# Fitting a nanobody to a strand of HmoA

A glutamate sits on a strand of our target, the heme-degrading monooxygenase HmoA from Actinomycetes, and the starting nanobody gathers its CDR2 and CDR3 loops around it. What should those loops, and CDR1 beside them, offer this surface?

The target: MGGSGKARVVFLIRIPRERTDEFLRAYDRIRYQVAEGVPGHLVDQVCRSATDPEQWLITSEWSSLAHFEAWERSSDHRELVKPMRECMTEARSLRFAVHEQTSARDRTPARAGAAERSDE

The starting binder: QVQLVESGGGVVQTGDSLMLSCTVSGHSISGRPVGWFRQTPRKQREFVAAISSLSDWPIYGNSVKGRFTVSRDNAKNMVYLRMNSLKPEDTAVYFCAVLRFLSEEYVDRDEADYWGQGTQVTVSS

Numbering runs sequentially along each chain, without an antibody scheme. Our glutamate is target E90, which hydrogen-bonds with binder S52 and S53. Every structure here, and every gain, loss or tie, is a computed estimate rather than a measurement. Each step mutates the baseline, the best design so far, and is compared with it.

## Step 1: L54N/L102T

Binder L54, in CDR2, rests against target L12, R14, E90 and A91. Binder L102, in CDR3, touches target E90 and pairs its backbone with T89 and A91. Does L54N/L102T leave binding better or worse?

Prediction: Worse, so the baseline stays.

The variant has no reliable placement on the target. Smaller, polar side chains may give up useful packing, but we cannot tell which mutation is responsible.

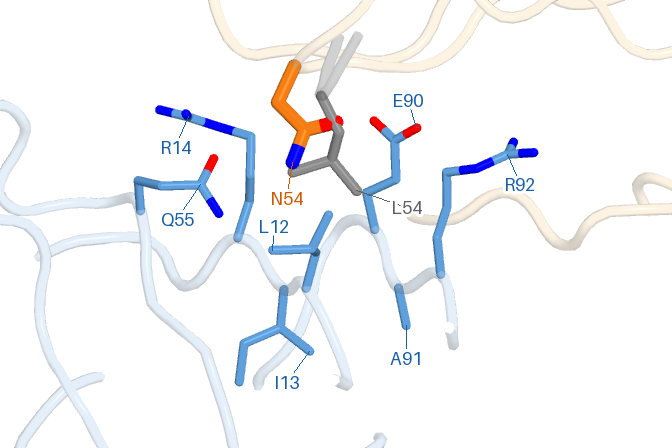
L54N, overlaid on the earlier pose, with the old side chain gray, the new one orange, and target residues including L12, R14, E90 and A91 blue. Dashes in these pictures mark polar contacts in a single prediction; the description keeps to bonds found in a majority of the models.

## Step 2: R32K

Binder R32, in CDR1, only grazes target T89. Would you rate R32K positive, negative or null for affinity?

Prediction: Negative, most likely, and we keep arginine.

Lysine preserves the charge, yet no convincing complex emerges. So faint a contact does not explain the loss.

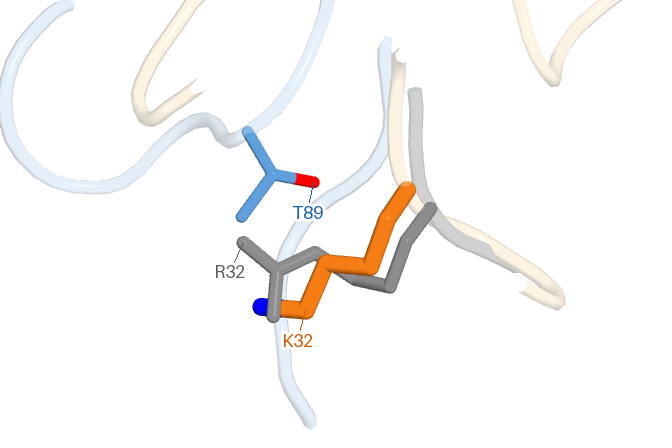
R32K beside target T89.

## Step 3: Y106D

Binder Y106, in CDR3, has no lasting contact with the target. What is the likely effect of Y106D?

Prediction: Likely no real change, and the baseline stands.

The aspartate forms a salt bridge with target R85. Perhaps the cost of pulling water away from the charges offsets their attraction.

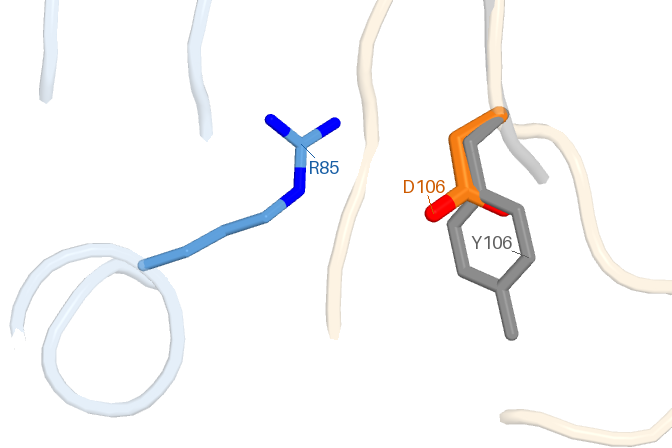
Y106D beside target R85.

## Step 4: F101I

Binder F101, in CDR3, lies across target R85, M88, T89, E90 and A91. Tell me, does F101I bind better or worse than the baseline?

Prediction: Worse, so it is set aside.

The modelled pose is uncertain. In this setting, the binder may depend on the ring's broad reach.

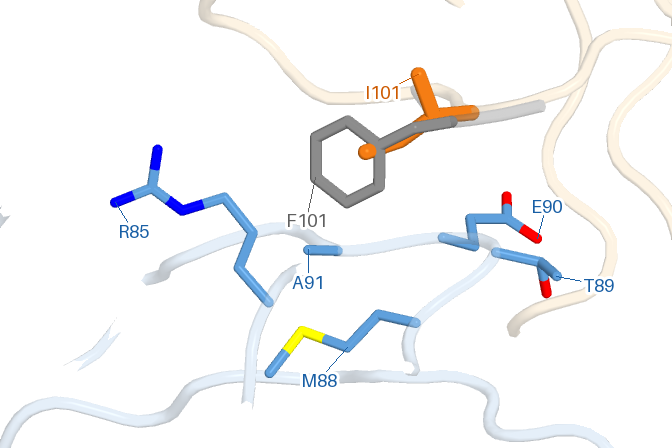
F101I with target R85 and M88 through A91.

## Step 5: G31W

The backbone of binder G31, in CDR1, hydrogen-bonds to target R14. Is G31W positive, negative or null for affinity?

Prediction: Most likely negative, and glycine stays.

No dependable arrangement appears. Tryptophan may crowd the site or forbid a backbone turn that glycine allows.

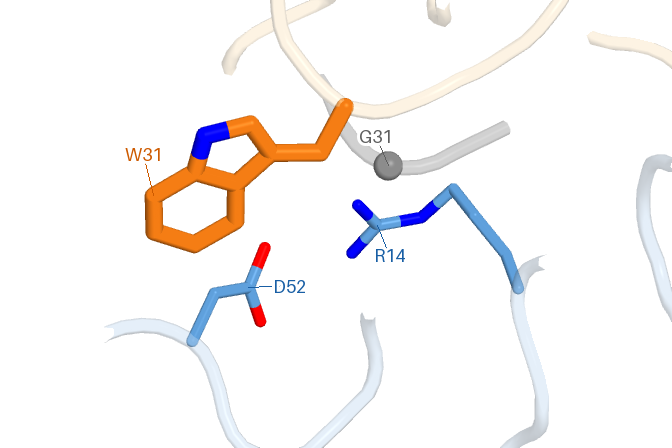
G31W near target R14 and D52.

## Step 6: L54R

Return to binder L54, nestled against target L12, R14, E90 and A91. What would you expect from L54R?

Prediction: Likely a large gain in binding. This becomes the baseline.

Arginine forms a salt bridge with target D52, in a loop, despite lying near the like charge of target R14. Its length and positive tip plausibly make that trade worthwhile.

The neighbours adjust too. Binder S53 gains a hydrogen bond to target R14, and binder W57 settles against target A91. Meanwhile, binder G31 loses its bond to target R14, and target E90 loses its bond with binder S52 and its packing with binder L102.

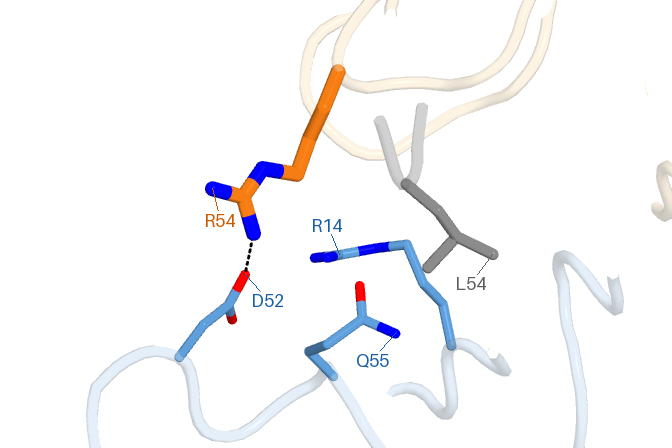
L54R, with the old binder overlaid on the new pose, near target R14, D52 and Q55.

## Step 7: P33R

Binder P33, in CDR1, now leans on target E90. Does P33R leave binding better or worse?

Prediction: Far worse, so proline stays.

Arginine beside glutamate sounds attractive, but the binder finds no clear pose. Proline's compact, rigid ring may be what fits here.

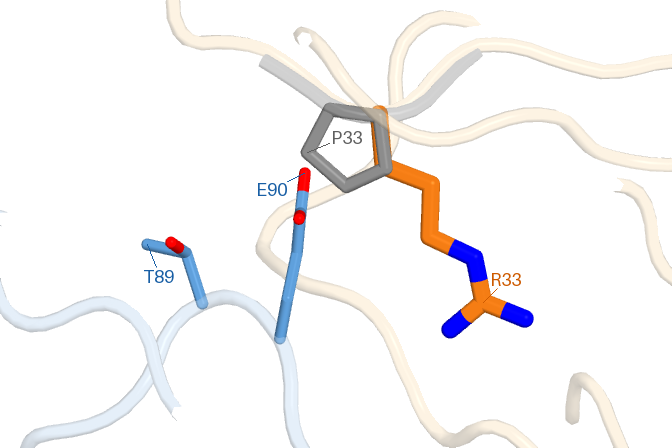
P33R, overlaid on the earlier pose, beside target T89 and E90.

## Step 8: P33F/R54H

Binder P33 touches target E90, while binder R54 pairs with target D52 near R14. How do you rate P33F/R54H for affinity?

Prediction: Strongly negative, most likely. Neither is kept.

There is no trustworthy structure to inspect. Phenylalanine adds bulk, and histidine is shorter than arginine and mostly uncharged, so either could be to blame.

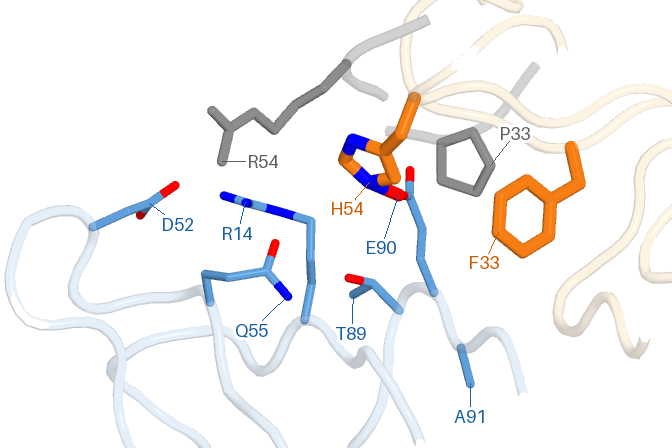
P33F/R54H with target residues including R14, D52, T89 and E90.

## Step 9: F101I

With R54 in the binder, its F101 still covers target R85 and M88 through A91. What is the likely effect of F101I here?

Prediction: Likely a gain in binding, and it joins the baseline.

Isoleucine keeps contact with target R85, M88 and T89 while releasing E90 and A91, and binder E104 gains packing against target R92. The same mutation lost in step 4, and only L54R separates the two backgrounds. Perhaps the rearranged interface no longer needs the ring's reach.

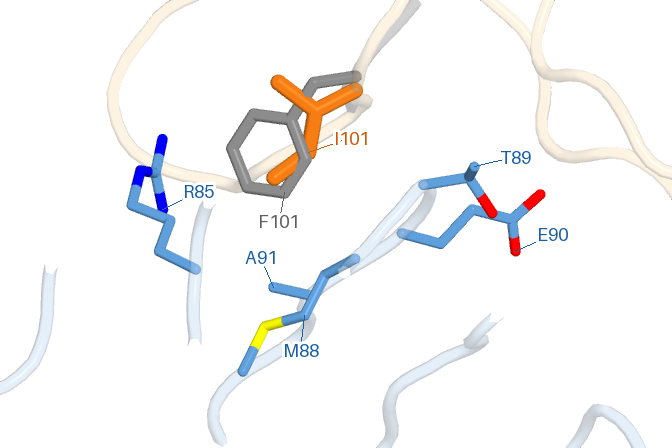
F101I beside target R85, M88, T89, E90 and A91.

## Step 10: V34A/R54L

Binder V34, in CDR1, makes no regular target contact, while binder R54 bridges to target D52. Is binding better or worse with V34A/R54L?

Prediction: Much worse, and the baseline holds.

The complex is not reliably defined. Leucine cannot form the salt bridge, and alanine may weaken the loop's support, but this step cannot separate those effects.

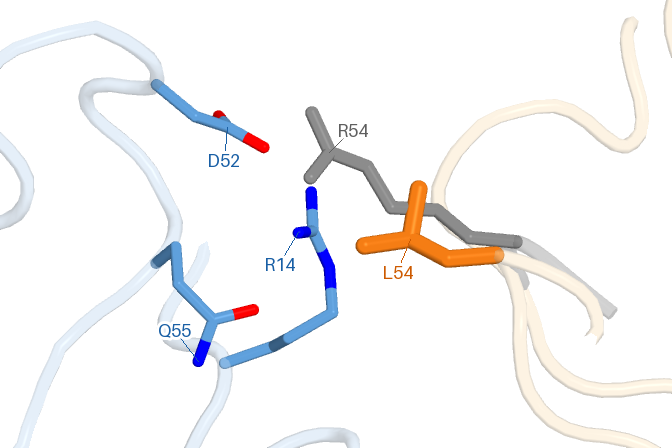
R54L near target R14, D52 and Q55.

## Step 11: Y106D/D110G

Neither Y106 nor D110, both in the binder's CDR3, consistently touches the target. Would you call Y106D/D110G positive, negative or null?

Prediction: Positive for affinity, most likely. Both enter the baseline.

Binder D106 forms a salt bridge with target R85, on a helix, while binder G110 remains unengaged. Binder E104 loses its packing against target R92 and its hydrogen bond to the backbone of target S93.

It is tempting to credit the bridge, but Y106D alone was neutral in step 3. The changed background, D110G or their combination could matter.

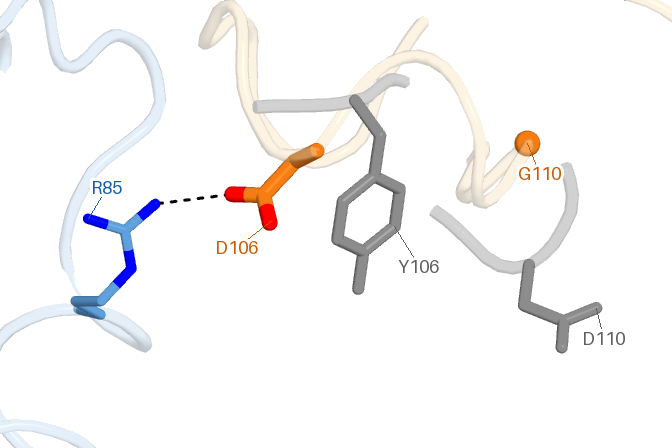
Y106D/D110G with target R85.

## Step 12: P33V/S52N

Binder P33 sits against target T89 and E90, and binder S52, in CDR2, just brushes E90. What is P33V/S52N likely to do?

Prediction: Likely a large loss in binding. Both are dropped.

Binder N52 packs and hydrogen-bonds with target E90, but binder V33 scarcely reaches target T89. Binder S53 loses its hydrogen bonds to target E90, and binder R54 its bridge to target D52. The new contacts seem to come at the expense of a more valuable network.

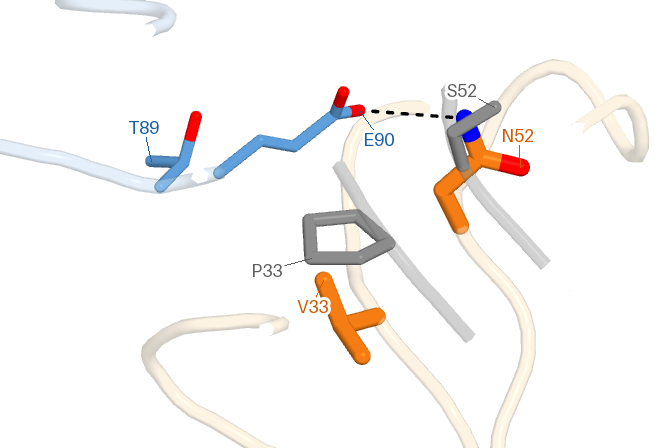
P33V/S52N beside target T89 and E90.

## Step 13: I101A/D106E

Binder I101 touches target M88 and T89, and binder D106 pairs with target R85. Does I101A/D106E bind better or worse than the baseline?

Prediction: Far worse, so neither is carried forward.

No credible pose results. Alanine may leave a gap, or the longer glutamate may misplace its charge.

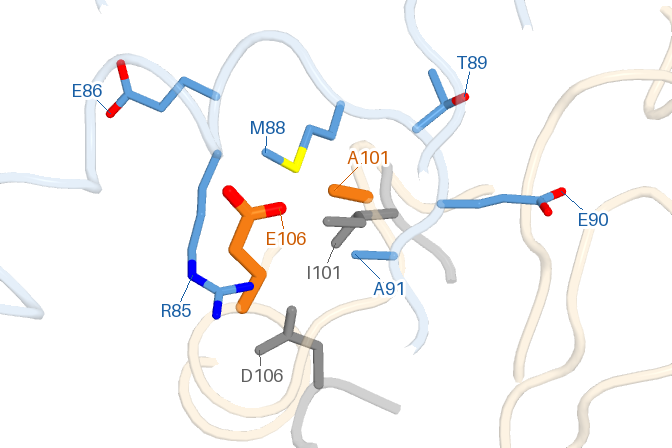
I101A/D106E with target residues including R85, M88 and T89.

## Step 14: R54L

Binder R54 still reaches target D52, close to target R14. How would you rate R54L on its own?

Prediction: Negative for affinity, most likely. Arginine stays.

Leucine merely skims target R14 and Q55, and the salt bridge is gone. This isolated reversal supports the idea that reaching target D52 is what makes arginine useful.

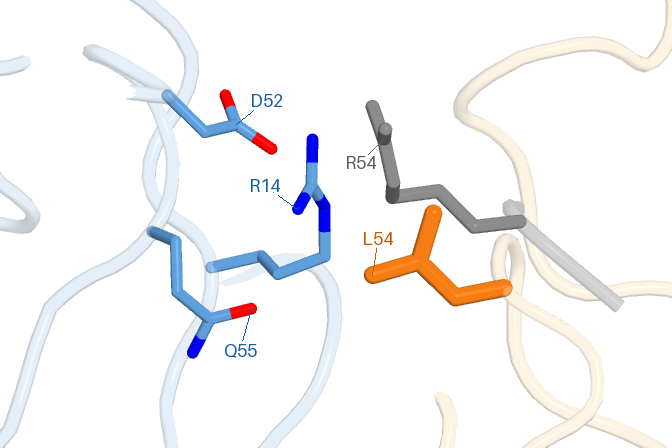
R54L beside target R14, D52 and Q55.

## Step 15: I101D

Binder I101 rests on target M88 and T89. What is the likely effect of I101D?

Prediction: Likely a large loss in binding, and isoleucine stays.

The binder cannot be placed with confidence. A charged group is probably a poor substitute for nonpolar packing against methionine, even with target R85 nearby.

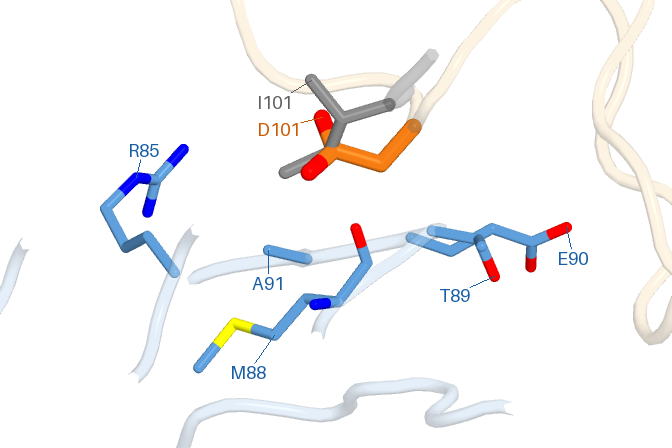
I101D, overlaid on the earlier pose, with target R85 and M88 through A91.

## Step 16: R100I

Binder R100, in CDR3, forms a salt bridge with E86 on the target's helix. Does R100I leave binding better or worse?

Prediction: Worse, so we keep the baseline.

Isoleucine makes only glancing contact with target M88 and T89. Binder L102 regains packing against target E90, apparently too little to replace the charge pair.

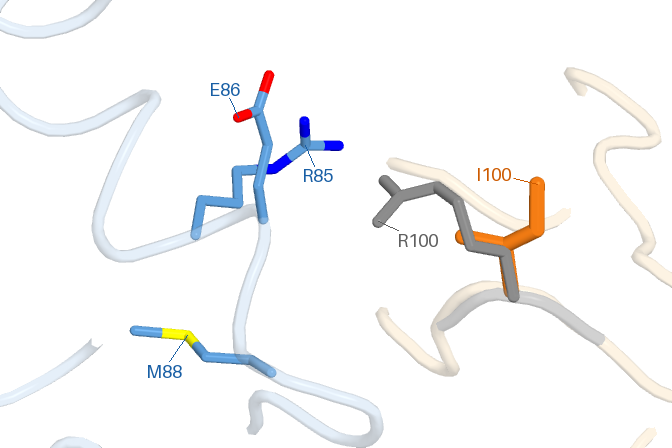
R100I near target R85, E86 and M88.

## What does HmoA want from a binder?

The best design carries L54R/F101I/Y106D/D110G. It is predicted to bind far better than the start, with moderate confidence in the modelled interface.

Its sequence: QVQLVESGGGVVQTGDSLMLSCTVSGHSISGRPVGWFRQTPRKQREFVAAISSRSDWPIYGNSVKGRFTVSRDNAKNMVYLRMNSLKPEDTAVYFCAVLRILSEEDVDRGEADYWGQGTQVTVSS

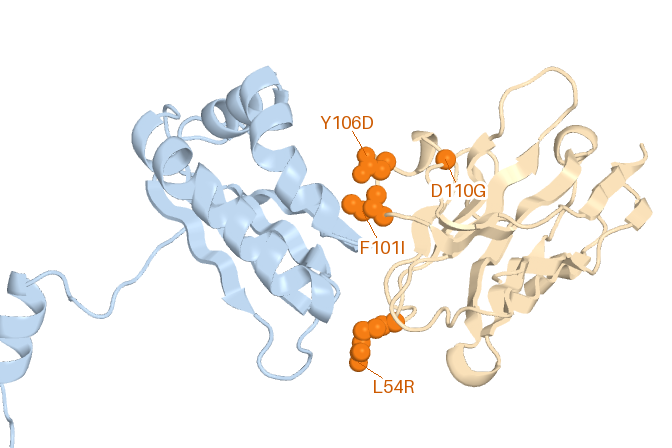
The final complex, with the target pale blue, the binder pale orange and the side chains that differ from the start as orange spheres.

The predictions favor a close fit along the target's strand. Binder L102 pairs its backbone with target T89 and A91, and the small, polar binder S53 hydrogen-bonds to target E90 and R14. The binder's compact P33 rests on target T89 and E90, its aromatic W57 on target A91 and R92, and its S103 on target A91.

Around that centre, they favor complementary charges: binder arginines at 54 and 100 for target D52 and E86 and, less certainly, an aspartate at 106 for target R85. Binder position 101 does best with a substantial nonpolar side chain, isoleucine once R54 is present.

They disfavor replacing binder P33, putting aspartate at 101, tryptophan at 31 or lysine at 32, and trading either bridging arginine for a hydrophobic residue. They also favor judging each mutation in its context, since a side chain that loses on one baseline can win on another.